# Shaping a minibinder against peptide-methionine (R)-S-oxide reductase

Our target was a eukaryotic peptide-methionine (R)-S-oxide reductase, an enzyme that repairs oxidized methionine.

Target sequence: MSSQTTNNNQTQSTVHVQKTEEEWRQELSPERYHILREKGTEMAGTGKYERHKDTGTYLCGACNAELYKSEHKFSSGCGWPAFYDALPNAVSRNVDTSHGMKRTEITCSNCGGHLGHVFQGEGWKFTPADERHCVNSLSLKFQKPDGTVDDSV

The starting binder, 67 residues long: MSPFEKIKKLAEDLLENFDPEKVPESILEQRYFNVADQHEDFKKYFSEEEQKEIEKLIEKIKKKYFQ

Computed backbone of the complex, before any changes:
């Protein structure tokens, strides 16, 4: 296993999956590419998984890394799938200053794909942690307990 | 529905169906920016009258929740 940090150099990626954007564009549907690679946001209330309640695992729509368990999903009313926790080391947090304010972007740690944003301290009383990972459905695939993956958009 | 009608419904829903005393401000902001961003992406396909209609709704949202 080779290290990506040999020279402490700013030219090396910290993600595990390193593909060019042209390779991503060829592998992903246009809708998923726009969300995962161009940091788009789906319209509120339109995502496949917003009201989805099935038991299973949510995977990165680009690289299939496991990101969230169904038991961490909750109904926030925000218009997007919401989770109060991610799997260990599955998501990375980045500063986002778009719209002239500071938000925390979340990305897939394995490939860098854009997932959405995480919000803290909103006062959610029904969850073990007071966080809301607000995630685009188009950033996700769903894996059923039997291992089958729904890759449809 | 057309993109215009969808964005209009998003804006109207935010004006009509959210209670700022029951919903975290961050959710209201997130919904507001979603309307604004979708409008910026699609407004080139709208008539001037349609653009003004959405922009008026956006101003109402700002006044209701962020003023």
């Amino acid at each position: 296993m080779s290290s990506q940090t040999t020279n402490n150099n700013q030219t090396q990626s910290t993600v595990h999956v390193q593909k060019t954007e042209e390779e991503w564009r060829q592998e992903l549907s246009p809708e998923r590419y726009h969300i995962l690679r161009e940091k788009g946001t789906e319209m509120a209330g339109t995502g496949k998984y917003e009201r989805h309640k099935d038991t299973g695992t949510y995977l990165c729509g680009a690289c299939n890394a496991e990101l969230y368990k169904s038991e961490h999903k909750f109904s926030s009313g925000c218009g997007w799938p919401a989770f109060y926790d991610a799997l260990p080391n599955a998501v990375s947090r980045n500063v986002d200053t778009s719209h002239g304010m500071k938000r925390t972007e979340i990305t897939c740690s394995n490939c860098g794909g854009h997932l959405g944003h995480v919000f803290q301290g909103e006062g959610w009383k029904f969850t073990p942690a007071d966080e809301r990972h607000c995630v685009n459905s188009l950033s996700l695939k769903f894996q059923k307990p039997d291992g089958t993956v729904d890759d449809s958009v | 529905m057309s993109p215009f009608e969808k964005i209009k419904k998003l804006a109207e829903d935010l004006l009509e169906n959210f209670d700022p005393e029951k919903v975290p401000e961050s959710i209201l902001e997130q919904r507001y920016f979603n309307v604004a961003d979708q409008h910026e992406d699609f407004k080139k396909y709208f008539s001037e009258e349609e653009q003004k209609e959405i922009e008026k709704l956006i101003e109402k949202i700002k006044k209701k929740y962020f003023q």

The site lay mostly on the target's loops. It included the stretch from Thr41 to Ala44, the aromatic rings of Trp80, Phe119 and Trp124, the neighbors His99 and Met101, and the charges of Glu122 and Arg132. Every structure here was modeled, and every verdict on binding was predicted from those models rather than measured.

## 1. Asn34 to Phe

We began in the binder's second helix, with Asn34 to Phe. The starting design had no reliable placement on the target, so Asn34 had no assignable partners. The variant was predicted to bind more weakly. It too lacked a dependable pose, leaving no contacts to explain the result.

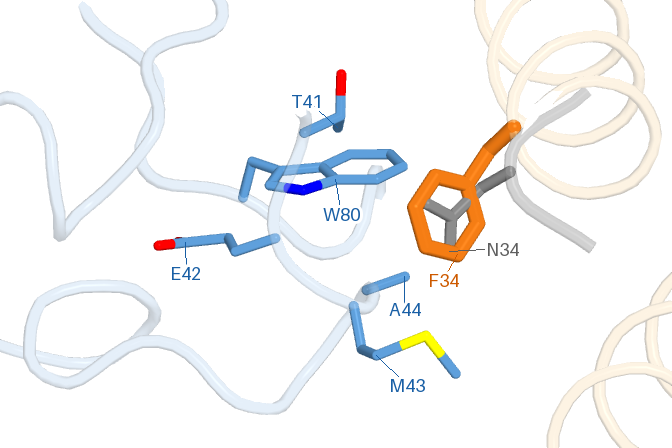
Asn34 to Phe near target Glu42, Ala44 and Trp80, with the old side chain gray, the new one orange and target residues blue. These views use one predicted model apiece and draw its polar contacts as dashes; the text counts only contacts that most of the models share.

## 2. Gln30 to Trp

One turn earlier, Gln30 to Trp replaced an amide, its contacts likewise unknown, with a large aromatic ring. Predicted affinity decreased, and the added bulk brought no settled pose.

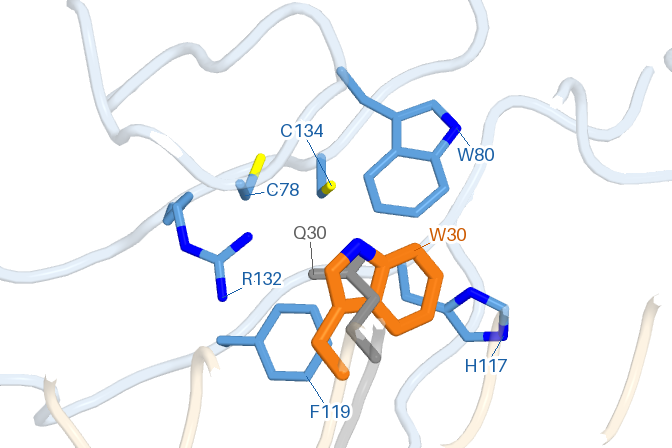
Gln30 to Trp, with target Trp80, Phe119 and Arg132.

## 3. Pro24 to Arg, Asn34 to Phe, Asp37 to Asn

This variant combined Pro24 to Arg, in a binder loop, with Asn34 to Phe and Asp37 to Asn in the second helix. Together they were predicted to weaken binding. With placement uncertain before and after, no single cause could be identified.

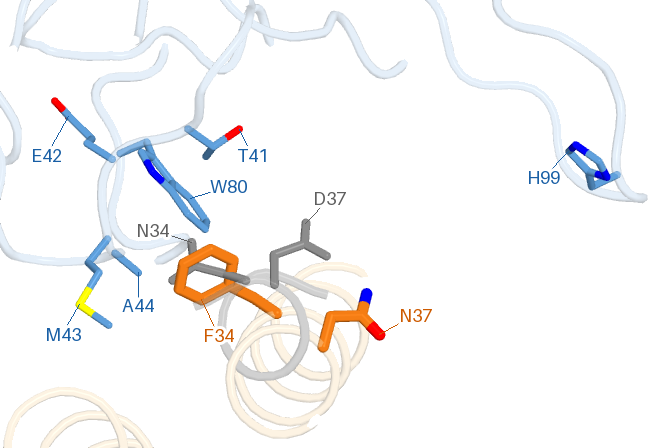
Asn34 to Phe and Asp37 to Asn, with target Met43, Trp80 and His99.

## 4. Gln30 to Pro

Next came Gln30 to Pro, again on the starting design. It was expected to reduce affinity. Docking remained unresolved, though proline, lacking a backbone hydrogen-bond donor, may have disturbed the helix.

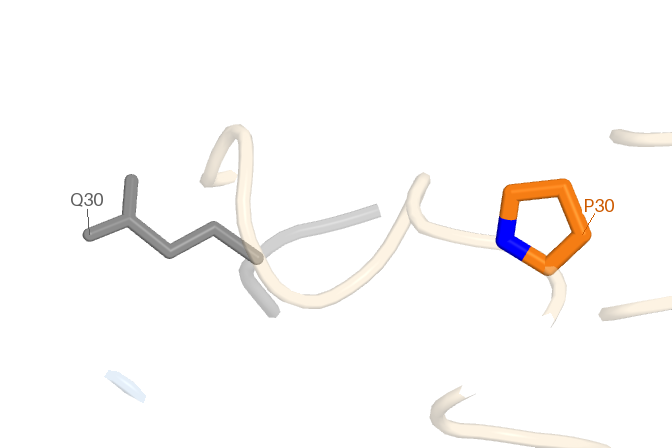
Gln30 to Pro, with the old binder laid onto the new pose and no target residue close enough to draw.

## 5. Leu10 to Phe, Ile27 to Leu, Asp37 to Ala

Here both helices changed: Leu10 to Phe in the first, Ile27 to Leu and Asp37 to Ala in the second. Predicted affinity decreased. No trustworthy interface emerged to tell us why.

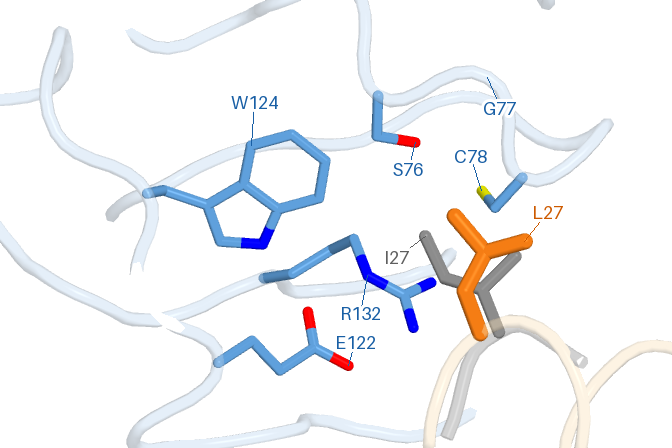
Ile27 to Leu, with target Cys78, Trp124 and Arg132.

## 6. Asp37 to Pro

Asp37 to Pro exchanged a negative charge in the binder's second helix for a rigid ring. This variant was predicted to bind more weakly. Helix strain was a possible cause, but the pose was too uncertain to interpret.

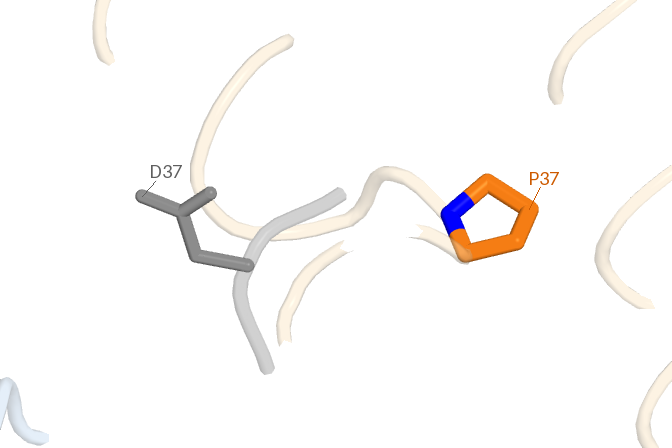
Asp37 to Pro, with the old binder overlaid on the new pose and no target residue within drawing range.

## 7. Leu10 to Phe

Leu10 to Phe then appeared alone, turning an aliphatic side chain aromatic. The substitution was predicted to weaken binding, with no credible contacts to explain it. The starting sequence remained the working design.

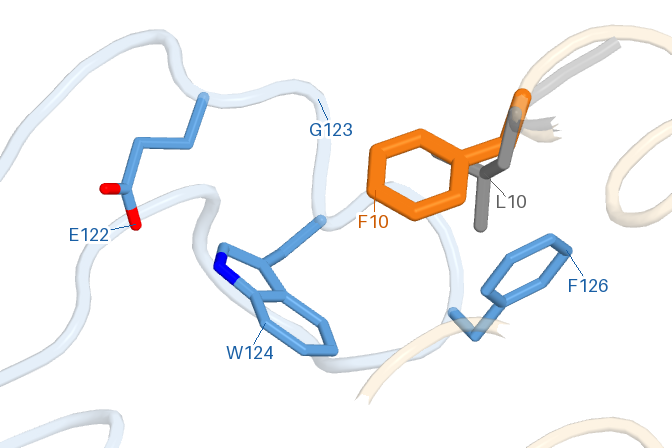
Leu10 to Phe near target Glu122, Trp124 and Phe126, with the old binder laid onto the new pose.

## 8. Phe33 to Ile

Phe33 to Ile traded a ring in the second helix, with no established partners, for a smaller branched side chain. Predicted affinity increased greatly, and this became the working design.

Now we had a convincing pose, with Ile33 resting against target His99 and Met101. Perhaps phenylalanine had been too bulky there, while isoleucine let the helix settle and still offered a nonpolar surface.

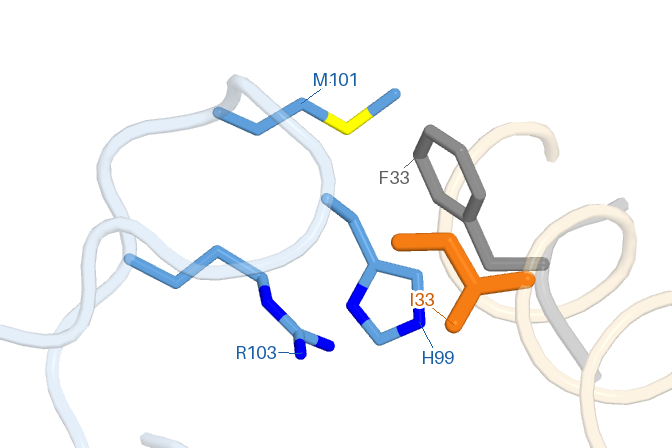
Phe33 to Ile, with target His99, Met101 and Arg103.

## 9. Leu10 to Ala

Leu10 to Ala shortened a first-helix side chain that lay against target Met43 and Ala44. The change was expected to reduce affinity. Alanine reached only Met43, and binder Lys6 lost its own contact with that methionine. Leucine's reach probably helped seat this part of the helix.

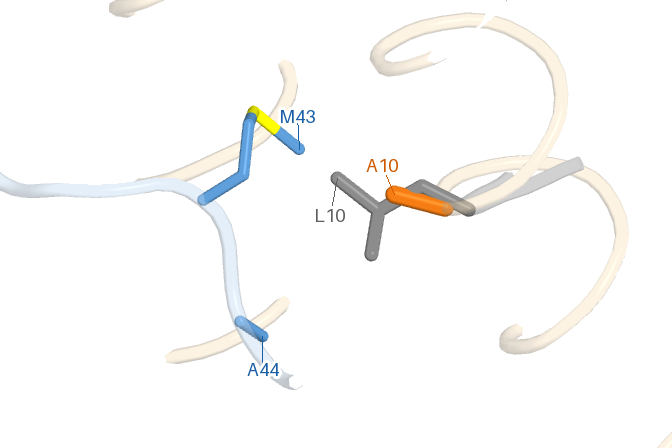
Leu10 to Ala, with target Met43 and Ala44.

## 10. Ser26 to Leu

Binder Ser26, early in the second helix, touched target Phe119 and hydrogen-bonded to Glu122. With Ser26 to Leu, the design was predicted to bind far more weakly, and it lost its defined pose. Leucine's side chain could not supply that hydrogen bond and may also have crowded the spot.

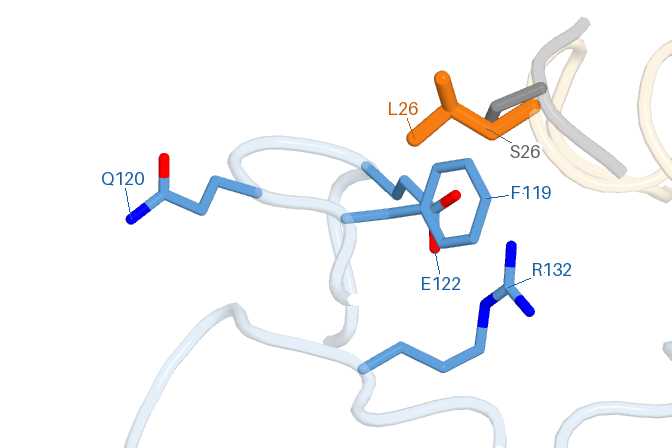
Ser26 to Leu near target Phe119 and Glu122, with the variant laid onto the earlier design's pose.

## 11. Leu10 to Val, Gln30 to Ile, Arg31 to Met

Leu10 to Val, Gln30 to Ile and Arg31 to Met arrived together. Leu10 had covered target Met43 and Ala44. Gln30 had touched target Trp80 and Phe119 and hydrogen-bonded to Arg132, while binder Arg31 had leaned on target Ala44 and Trp80 and hydrogen-bonded to the Cys78 backbone.

Predicted affinity decreased sharply, and the binder could no longer be placed reliably. Losing the polar groups was a plausible cause, although the substitutions' effects could not be separated.

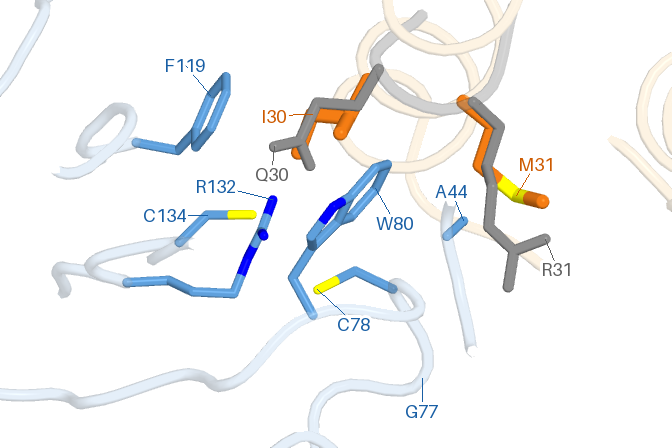
Gln30 to Ile and Arg31 to Met, with target Cys78, Trp80, Phe119 and Arg132.

## 12. Asn34 to Asp

Asn34 to Asp kept the shape and added a charge. The asparagine had sat against target Trp80, hydrogen-bonding to the backbone of Glu42 and Ala44. The substitution was predicted to weaken binding severely, and the pose became uncertain.

Think about the amide: it could donate hydrogen bonds to backbone carbonyls, which neither aspartate nor the earlier phenylalanine could do. That ability probably mattered here.

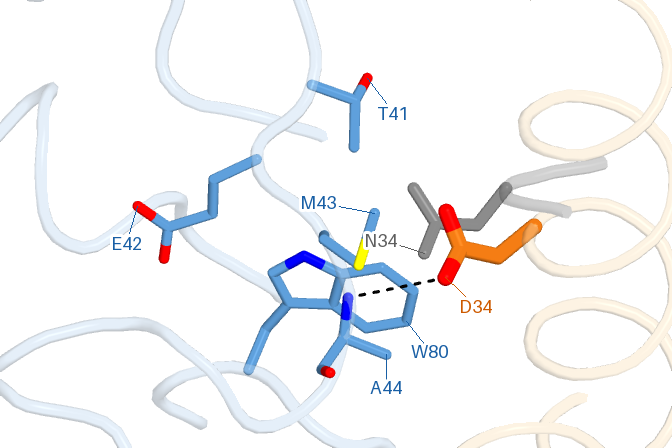
Asn34 to Asp, with target Glu42, Ala44 and Trp80.

## 13. Ser26 to Met

Ser26 to Met put a long, flexible side chain where serine had met target Phe119 and Glu122. It was expected to reduce affinity greatly, and no dependable pose survived. Branched leucine and unbranched methionine had now fared alike, suggesting a need for small size, a hydroxyl, or both.

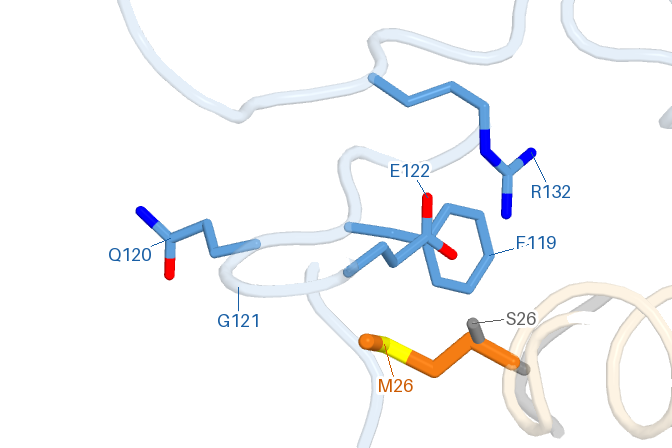
Ser26 to Met, with target Phe119, Glu122 and Arg132.

## 14. Gln30 to Glu

Gln30 to Glu placed a carboxylate where the amide had contacted target Trp80 and Phe119 and hydrogen-bonded to Arg132. The variant was predicted to bind far more tightly, so Glu30 joined Ile33 in the working design.

Glutamate kept the aromatic contacts, also touched target Cys134, and formed a salt bridge with Arg132. That charge pairing likely drove the gain. Notice the contrast with binder position 34: the same amide-to-acid swap faced backbone there, but a positive side chain here.

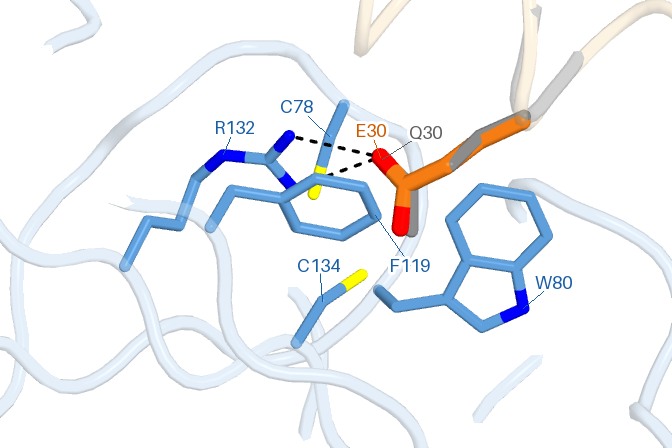
Gln30 to Glu, with target Trp80, Phe119, Arg132 and Cys134.

## 15. Pro24 to Leu

Pro24 to Leu altered a binder loop residue that rested on target Glu122. Predicted affinity decreased steeply, and the model no longer gave a clear placement. Proline's rigidity may have held the loop in shape just ahead of the second helix.

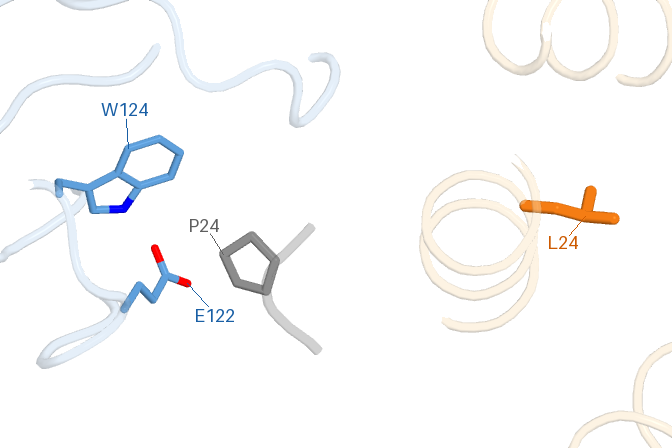
Pro24 to Leu near target Glu122 and Trp124, with the variant overlaid on the earlier design's pose.

## 16. Glu29 to Met, Asp37 to Glu, His39 to Thr

This variant carried Glu29 to Met, Asp37 to Glu and His39 to Thr, all in the second helix. Glu29 had touched target Met101, Asp37 had hydrogen-bonded to target His99, and His39 had no consistent partner on the target. The combination was predicted to strengthen binding, and all three were kept.

Met29 still lay against Met101, plausibly a better nonpolar match. The longer Glu37 retained the hydrogen bond and also pressed against His99, while Thr39 made no lasting contact. None was tested alone, so none could take the credit.

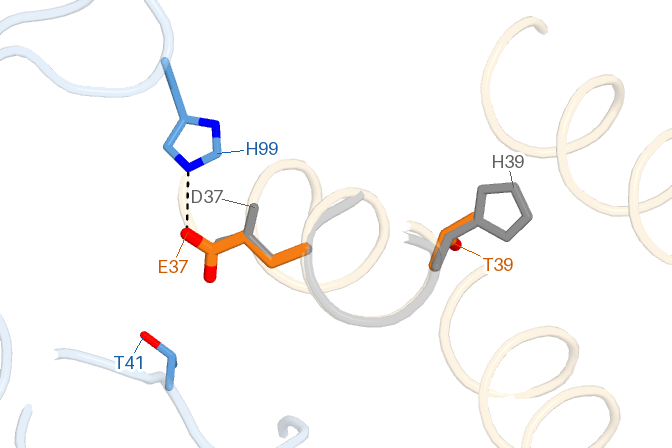
Asp37 to Glu and His39 to Thr, with target Thr41 and His99.

## What the predictions favored

The best design carried Glu29 to Met, Gln30 to Glu, Phe33 to Ile, Asp37 to Glu and His39 to Thr, and was predicted to bind far more tightly than the start.

Final sequence: MSPFEKIKKLAEDLLENFDPEKVPESILMERYINVAEQTEDFKKYFSEEEQKEIEKLIEKIKKKYFQ

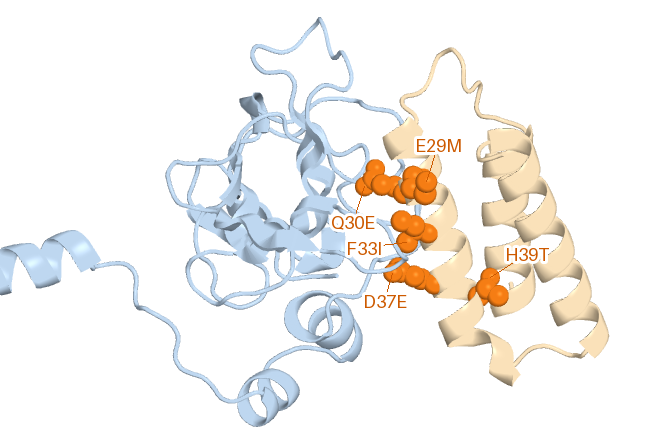
The final complex, with the target pale blue, the binder pale orange and side chains that differ from the start as orange spheres.

So what did this target want? The predictions favored an interface carried mainly by the binder's second helix. The large gains came from a compact hydrophobic residue at 33, finally nestled against target His99, Met101 and Arg103, and from glutamate at 30, paired with target Arg132.

Around them, the models favored serine at 26 for target Glu122, an amide at 34 for the target's backbone, proline at 24, and leucine at 10 over target Met43 and Ala44. Binder Lys6, Ile27, Met29, Arg31, Glu37 and Gln38 also made contacts, though their individual worth was not isolated.

The predictions argued against phenylalanine at 33, larger nonpolar residues at 26, aspartate at 34 and trimming Leu10. More tentatively, since those variants lacked reliable poses, they also argued against proline within the second helix.